# Changes to a minibinder against ribosomal protein bL25

The target was large ribosomal subunit protein bL25 from the Parcubacteria group.

Target sequence: MVELTAKIREKIGGGIKTLRRQGILPAVLYGQGKNLPIQVSHQDFTKVLKDAGESTLVKLLVEGADGQTEEKNVLIHDVKKEPINDKVIHADFYEVSMSEKITATVPLVFVGESVAVKALGGTLMKSISEVEIKALAKDLMRGIEVNVGVLATFDDRISIKDLMVPAGVEILAEPDEVIALILPPRKEEVVAPVGEEVAEAKATEGAQEEGESEKEEKE

Starting binder: HIIIIIIKILKKLIEILKKEIKRLRREIIRNPENKEELEKKIKELFKIKRKLQKMYIEAVLIYQKMLQN

Backbone model:
């Protein structure tokens, strides 16, 4: 679990620009019916954001004015960046209770290899690359594996209902939504006049003159 | 050609709806007193997104069949 140290911020208004110049990022911690102004090191926040993103729990160590430190489990909720240099200027944190369900976006990790792709020349189409889930913080996952090996024909599809998730995780999508399928290969096998041409085919769009048509290389 | 443009537009619309749903969920955290209204809007956007997803898949399949003929 990634950690980030924060201090309770007394200054709310006119001193904020000074804080940013000192390398301090103002932020707000939401949760439990309250909003707590805090501040964090800009450098430390940037490292944590790179590692955890907005969907992984962060252990926020909040240092009070009395020197006492409280640990809070948070999500980085909203990051505001300056438009010109993409420098982070403000962030929100959301405190999560280990006893309440939260919504997070989890990527789909496609594993395996489809016979329809390998043997039949099809192309894997990923209609959905991530899903939202609702789960307790302890049940959050970094990704959901989708085995494309079950796609054997161009009529086979993987749907939300086919995902295997642990008990306690609710996927916030319709069970019949299609995640992936295999597209048939292009029927017209236009091998560009391969002696000199191009394209997928596109040889057919290109005249035999070189450089006339723009060709897109897709791998 | 035109079907390819339609496919790209549908994909972009789906991404816009996904971002808006995410934004509304974050807004619920900030303004819990509006939770009921925002959840209703999320439900409506989710229905639209699902319809667009179906249309996107159908458009891709139509395009592939056109190439076969």
């Amino acid at each position: 679990m990634v950690e980030l140290t924060a201090k309770i911020r007394e200054k709310i208004g006119g001193g904020i620009k000074t804080l940013r110049r000192q390398g301090i990022l103002p932020a707000v911690l939401y949760g439990q019916g309250k909003n707590l102004p805090i501040q964090v090191s800009h450098q430390d926040f940037t490292k944590v954001l790179k590692d955890a993103g907005e969907s992984t729990l962060v252990k926020l160590l909040v240092e009070g004015a009395d020197g006492q430190t409280e640990e809070k489990n948070v999500l980085i909720h909203d990051v505001k960046k300056e438009p010109i240099n993409d420098k982070v200027i403000h962030a929100d944190f959301y405190e999560v209770s280990m006893s309440e369900k939260i919504t997070a976006t989890v990527p789909l990790v496609f594993v395996g290899e489809s016979v329809a792709v390998k043997a039949l020349g099809g192309t894997l189409m990923k209609s959905i690359s991530e899903v939202e889930i609702k789960a307790l913080a302890k049940d959050l996952m970094r990704g959901i594996e989708v085995n494309v090996g079950v796609l054997a024909t161009f009529d086979d599809r993987i749907s939300i209902k086919d995902l295997m998730v642990p008990a306690g995780v609710e996927i916030l999508a319709e069970p019949d939504e299609v995640i992936a399928l295999i597209l048939p290969p292009r029927k017209e096998e236009v091998v560009a006049p391969v002696g000199e041409e191009v394209a997928e085919a596109k040889a057919t769009e290109g005249a035999q003159e070189e450089g006339e048509s723009e060709k897109e290389e897709k791998e | 050609h035109i079907i390819i443009i339609i496919i790209k537009i549908l994909k972009k619309l789906i991404e816009i709806l996904k971002k808006e749903i995410k934004r509304l969920r974050r807004e619920i955290i900030r303004n819990p007193e509006n939770k009921e209204e925002l959840e209703k809007k999320i439900k409506e956007l989710f229905k639209i997104k699902r319809k667009l997803q179906k249309m996107y898949i159908e458009a891709v399949l139509i395009y592939q069949k056109m190439l076969q003929n």

Nothing was assayed; all structures and effects on binding were predicted by a model.

## Step 1: p.Arg26Ile

With p.Arg26Ile in binder helix 1, predicted association was on par with that of the parent, the best design so far. Neither design could be placed reliably on the target, and the starting binder was retained.

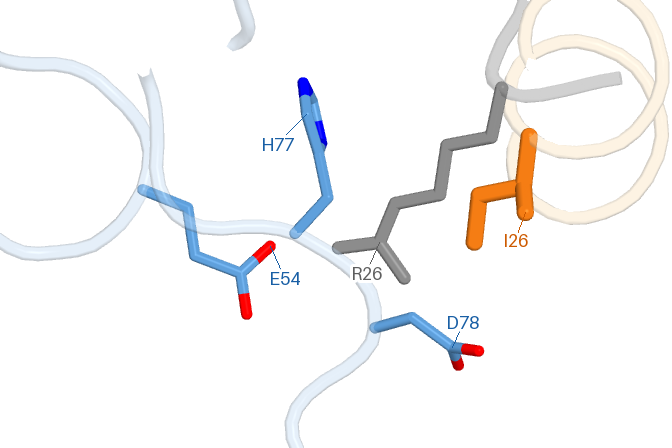
The p.Arg26Ile change near target Glu54, His77 and Asp78, with the old side chain gray, the new one orange and target residues blue. The close-ups each come from a single predicted structure, whose polar contacts are dashed; the text goes by what most predictions agree on, which may be fewer bonds.

## Step 2: p.Ile29Val, p.Arg50Trp, p.Tyr56Ala, p.Leu67Ala

On this prediction, p.Ile29Val in helix 1, together with p.Arg50Trp, p.Tyr56Ala and p.Leu67Ala in helix 2, left binding about the same. Trimming side chains and adding an indole ring yielded no defined interface, and the parent stayed.

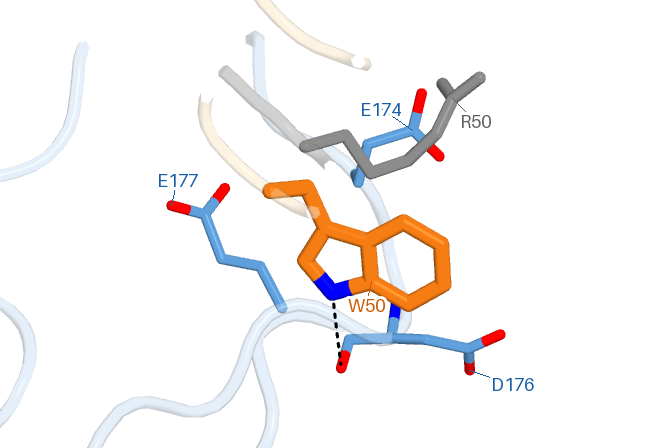
The p.Arg50Trp change with target Glu174, Asp176 and Glu177.

## Step 3: p.Lys22Gln, p.Ile57Asn, p.Gln64Ile, p.Leu67Lys

Between the parent and a variant with p.Lys22Gln in helix 1 and p.Ile57Asn, p.Gln64Ile and p.Leu67Lys in helix 2, the better predicted binder was the parent. Both poses were uncertain, so contacts could not explain the decline.

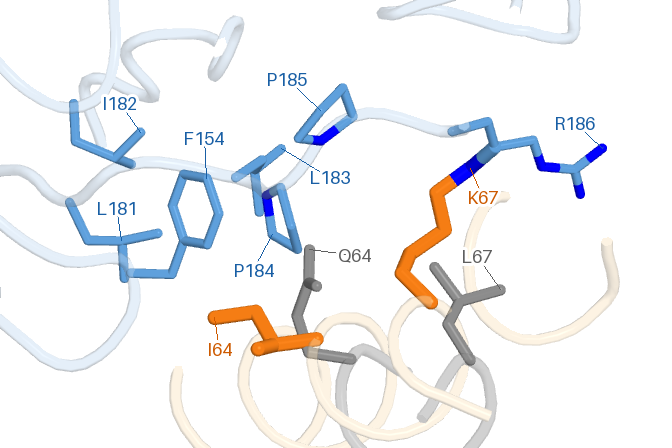
The p.Leu67Lys and p.Gln64Ile changes near target Leu183, Pro184 and Arg186, with the old binder laid onto the new pose.

## Step 4: p.Phe46Ile, p.Lys49Arg, p.Gln53Glu, p.Gln64Lys

With p.Phe46Ile, p.Lys49Arg, p.Gln53Glu and p.Gln64Lys, all in helix 2, computed binding held roughly steady. The binder's placement remained unresolved, and the changes were dropped.

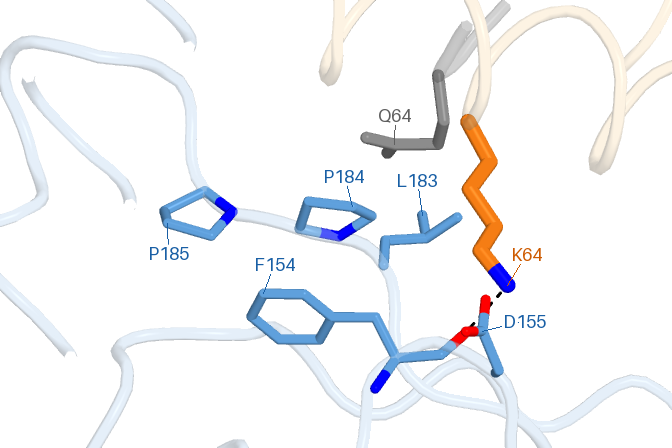
The p.Gln64Lys change with target Phe154, Asp155 and Leu183.

## Step 5: p.Arg26Thr

Relative to the parent, p.Arg26Thr in helix 1 was predicted to bind better, and it became the new parent. A well-defined pose emerged, in which binder Thr26 hydrogen-bonded to target His77 and rested against it. Isoleucine, also β-branched, had not helped here, which suggested that threonine's hydroxyl or smaller size mattered more than removal of the arginine.

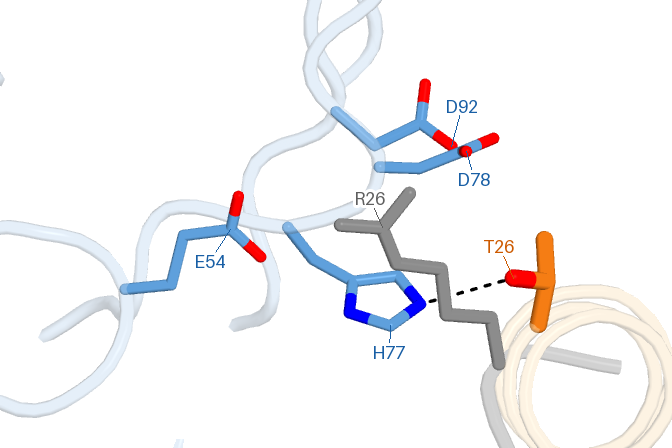
The p.Arg26Thr change with target His77, Asp78 and Asp92.

## Step 6: p.Thr26His

The p.Thr26His variant, modelled with the target, was seemingly a weaker binder and was discarded. The pose supported by the hydrogen bond to target His77 became uncertain. Histidine can also form hydrogen bonds, but its ring may have been too bulky for this part of helix 1.

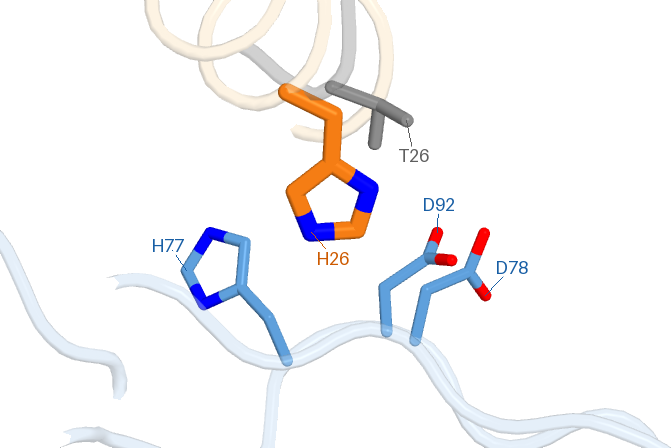
The p.Thr26His change with target His77, Asp78 and Asp92.

## Step 7: p.Lys18Gln, p.Thr26Glu, p.Ile29Phe, p.Arg30Ile

With p.Lys18Gln, p.Thr26Glu, p.Ile29Phe and p.Arg30Ile in helix 1, predicted association was strongly disfavored relative to the parent, which was kept.

In the parent, binder Lys18 grazed target Glu130, Thr26 engaged His77, and Ile29 nestled against Tyr30, His77 and Tyr94. Binder Arg30 lay against target Tyr30, hydrogen-bonded to it and formed salt bridges with Asp78 and Asp92. The variant had no dependable pose. Removing positive charge and adding a carboxylate near these aspartates plausibly hurt, although no individual change could be blamed.

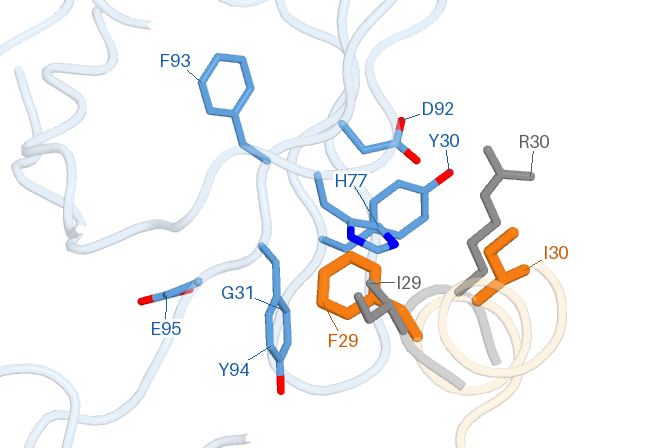
The p.Ile29Phe and p.Arg30Ile changes near target Tyr30, His77, Asp92 and Tyr94, with the variant laid onto the earlier design's pose.

## Step 8: p.Arg30Tyr

On this prediction, p.Arg30Tyr in helix 1 made binding weaker, and it was not adopted. The defined pose was lost. Tyrosine can pack and donate a hydrogen bond, but it lacks the positive charge that paired with target Asp78 and Asp92, a likely reason for the decline.

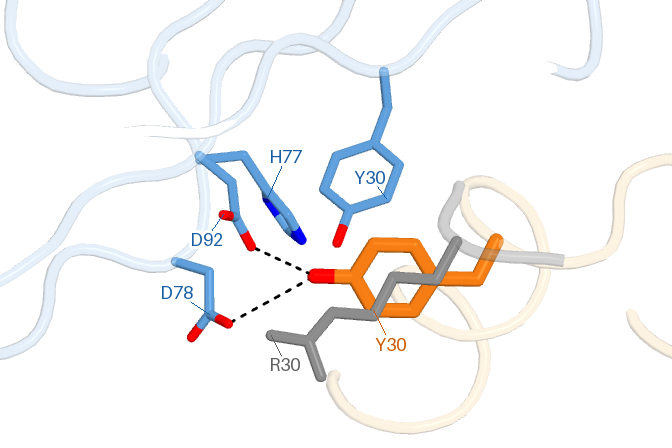
The p.Arg30Tyr change with target Tyr30, Asp78 and Asp92.

## Step 9: p.Lys8Tyr, p.Arg30Tyr, p.Val60Arg, p.Leu61Val

Between the parent and a variant with p.Lys8Tyr and p.Arg30Tyr in helix 1 and p.Val60Arg and p.Leu61Val in helix 2, the better predicted binder was the parent. Binder Lys8 had made no persistent contact, Val60 had sat against target Met125 and Leu183, and Leu61 had brushed Arg157 and Leu181. The variant could not be placed reliably. Because p.Arg30Tyr alone had been unfavorable, the effect of the other changes, including a charge at the nonpolar patch, remained unknown.

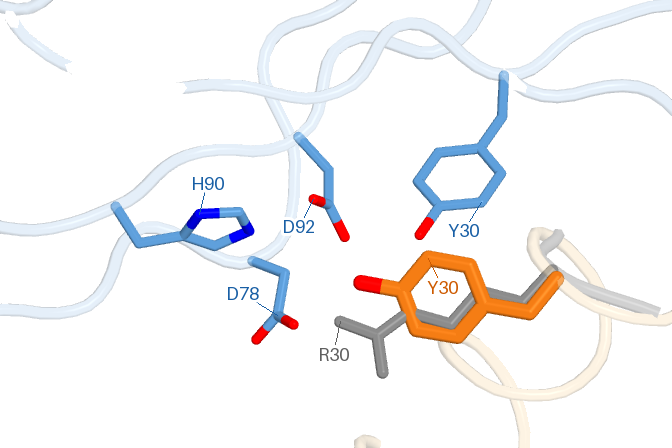
The p.Arg30Tyr change near target Tyr30, Asp78 and Asp92, with the variant laid onto the earlier design's pose.

## Step 10: p.Val60Leu

With p.Val60Leu in helix 2, computed binding held at about the parent's level, and valine was kept. Leucine preserved the contact with target Met125 but not Leu183. The pose shifted, and binder Gln53 lost its hydrogen bond to the target Ser127 backbone while binder Tyr56 left Met125. The larger aliphatic side chain thus seemed tolerated, without benefit.

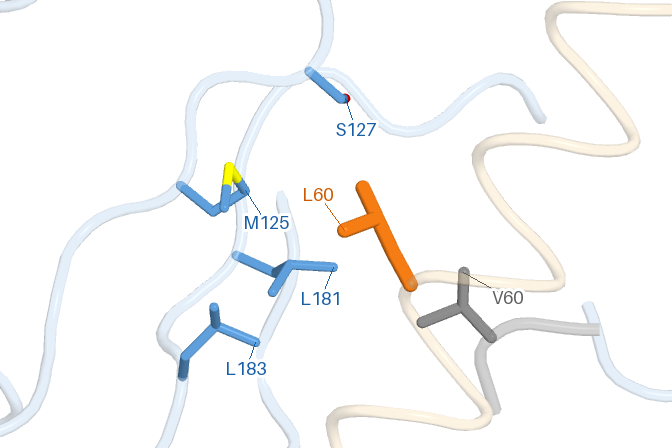
The p.Val60Leu change with target Met125, Leu181 and Leu183.

## Step 11: p.Lys18Thr

Relative to the parent, p.Lys18Thr in helix 1 was predicted to bind worse and was set aside. Binder Lys18 had only skimmed target Glu130, yet the pose became uncertain without it. Electrostatic attraction may have contributed more than that light contact implied.

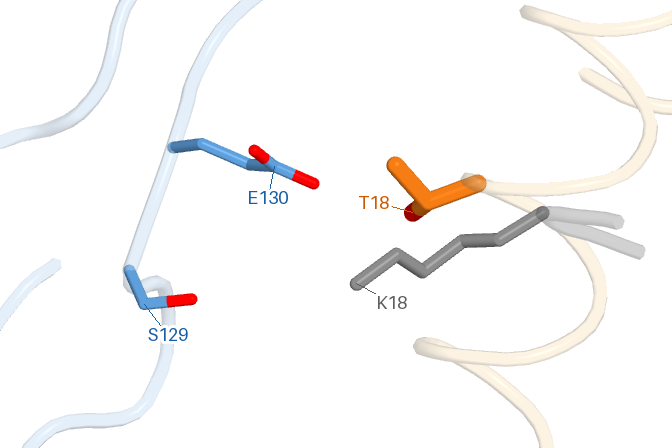
The p.Lys18Thr change with target Ser129 and Glu130.

## Step 12: p.Leu67Ile

The p.Leu67Ile variant, modelled with the target, was seemingly no different as a binder, so the parent remained. Leucine, near the end of helix 2, had lacked a stable partner, whereas isoleucine leaned on target Arg186. Binder Gln53 meanwhile lost its hydrogen bond to the target Ser127 backbone, possibly offsetting the gain.

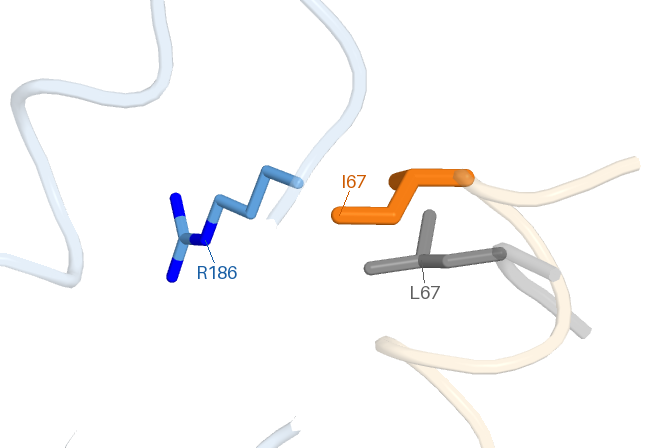
The p.Leu67Ile change with target Arg186.

## Step 13: p.Arg25Gly

With p.Arg25Gly in helix 1, predicted association was disfavored relative to the parent, and arginine was retained. The change removed a salt bridge to target Glu132 and left the pose unresolved. Glycine's flexibility may also have loosened the helix.

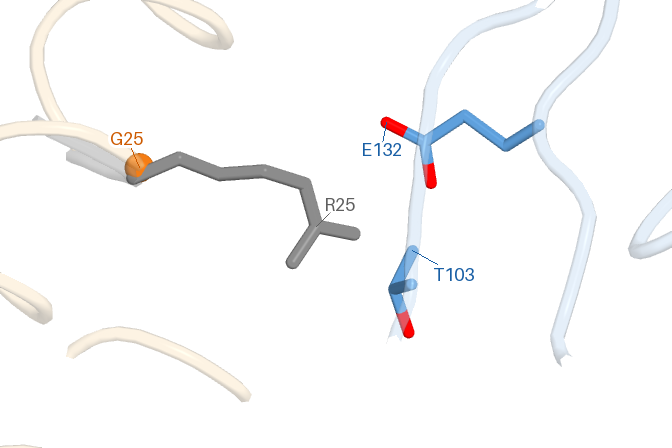
The p.Arg25Gly change with target Thr103 and Glu132.

## Step 14: p.Lys11Tyr

On this prediction, p.Lys11Tyr in helix 1 made little difference to binding, and it was not carried forward. Neither side chain touched the target consistently. The pose shifted, and binder Arg50 and Lys54 gained salt bridges to target Asp176, but these brought no evident advantage.

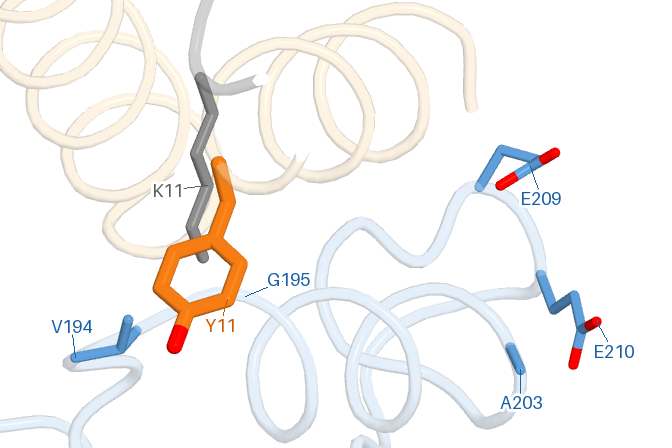
The p.Lys11Tyr change with target Val194, Ala203, Glu209 and Glu210.

## Step 15: p.Phe46Lys

Between the parent and the p.Phe46Lys variant, the better predicted binder was the variant, by a wide margin, and it became the parent. In helix 2, phenylalanine had pressed a nonpolar ring against target Glu132. Lysine instead formed a salt bridge with that glutamate and a hydrogen bond to the target Leu172 backbone. Its flexible, charged side chain apparently suited this polar site much better.

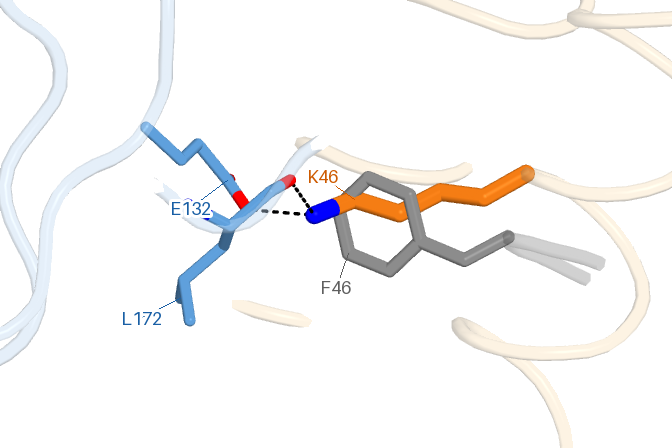
The p.Phe46Lys change with target Glu132 and Leu172.

## Step 16: p.Ile21Thr, p.Gln53Arg, p.Tyr56His, p.Gln64Tyr

With p.Ile21Thr in helix 1 and p.Gln53Arg, p.Tyr56His and p.Gln64Tyr in helix 2, computed binding improved, and the changes were kept.

The pose shifted. Binder Thr21, like the isoleucine before it, only grazed target Glu132. Binder Arg53 gave up glutamine's hydrogen bonds to target Ser127 for packing against Ile128 and a salt bridge to Glu177. Binder His56 made lighter contact with target Met125 than tyrosine had. Binder Tyr64 extended glutamine's contact with target Leu183 to Pro184 and Arg186. The new charge pair and broader ring contact were plausible contributors, but neither was tested alone.

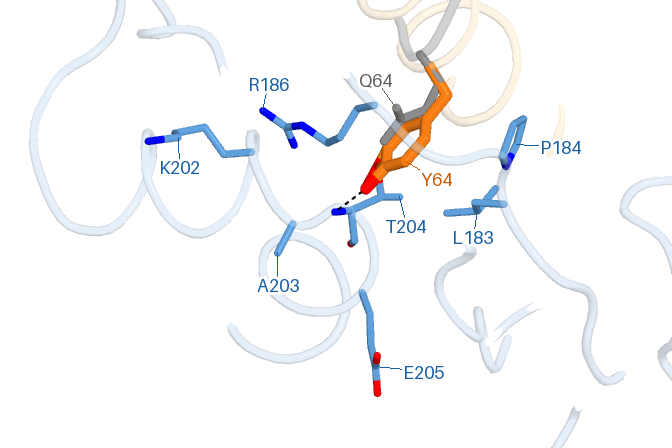
The p.Gln64Tyr change with target Leu183, Pro184 and Arg186.

## The resulting design

The best design carried p.Ile21Thr, p.Arg26Thr, p.Phe46Lys, p.Gln53Arg, p.Tyr56His and p.Gln64Tyr. It had a confidently modelled interface and was predicted to bind far better than the starting binder.

Final binder: HIIIIIIKILKKLIEILKKETKRLRTEIIRNPENKEELEKKIKELKKIKRKLRKMHIEAVLIYYKMLQN

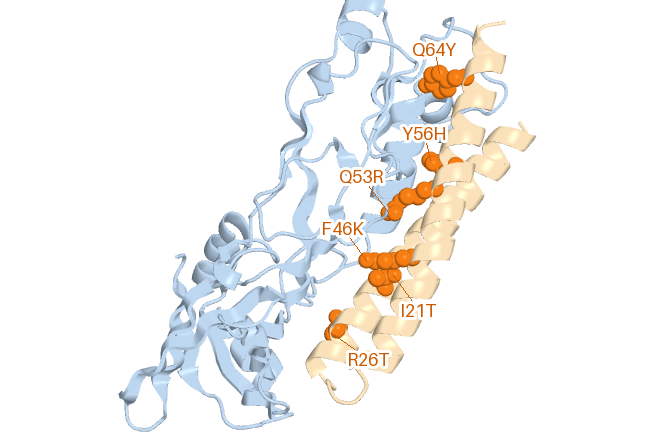
The whole final complex, with the target pale blue, the binder pale orange and side chains that differ from the start as orange spheres.

## What the predictions favored

On binder helix 1, the predictions favored a small, hydroxyl-bearing threonine at position 26 against target His77. Beside it, the aliphatic Ile29 met target Tyr30, His77 and Tyr94.

They also favored long, positive side chains facing the target's acids: binder Arg30 at Asp78 and Asp92 (despite nearby target Lys80), Lys18 at Glu130, and Arg25 and Lys46 at Glu132. Binder Arg50 and Arg53 lay by target Glu177, with less direct evidence of their value.

Farther along helix 2, the interface was mainly nonpolar. Binder Ile57, Val60 and Leu61 covered target Met125, Val178, Leu181 and Leu183, while Tyr64 and Leu67 reached Arg186. Leucine at 60 and isoleucine at 67 were tolerated.

The predictions argued against arginine, isoleucine or histidine in place of Thr26, against phenylalanine facing target Glu132, and against removing the positive side chains at binder positions 18, 25 and 30.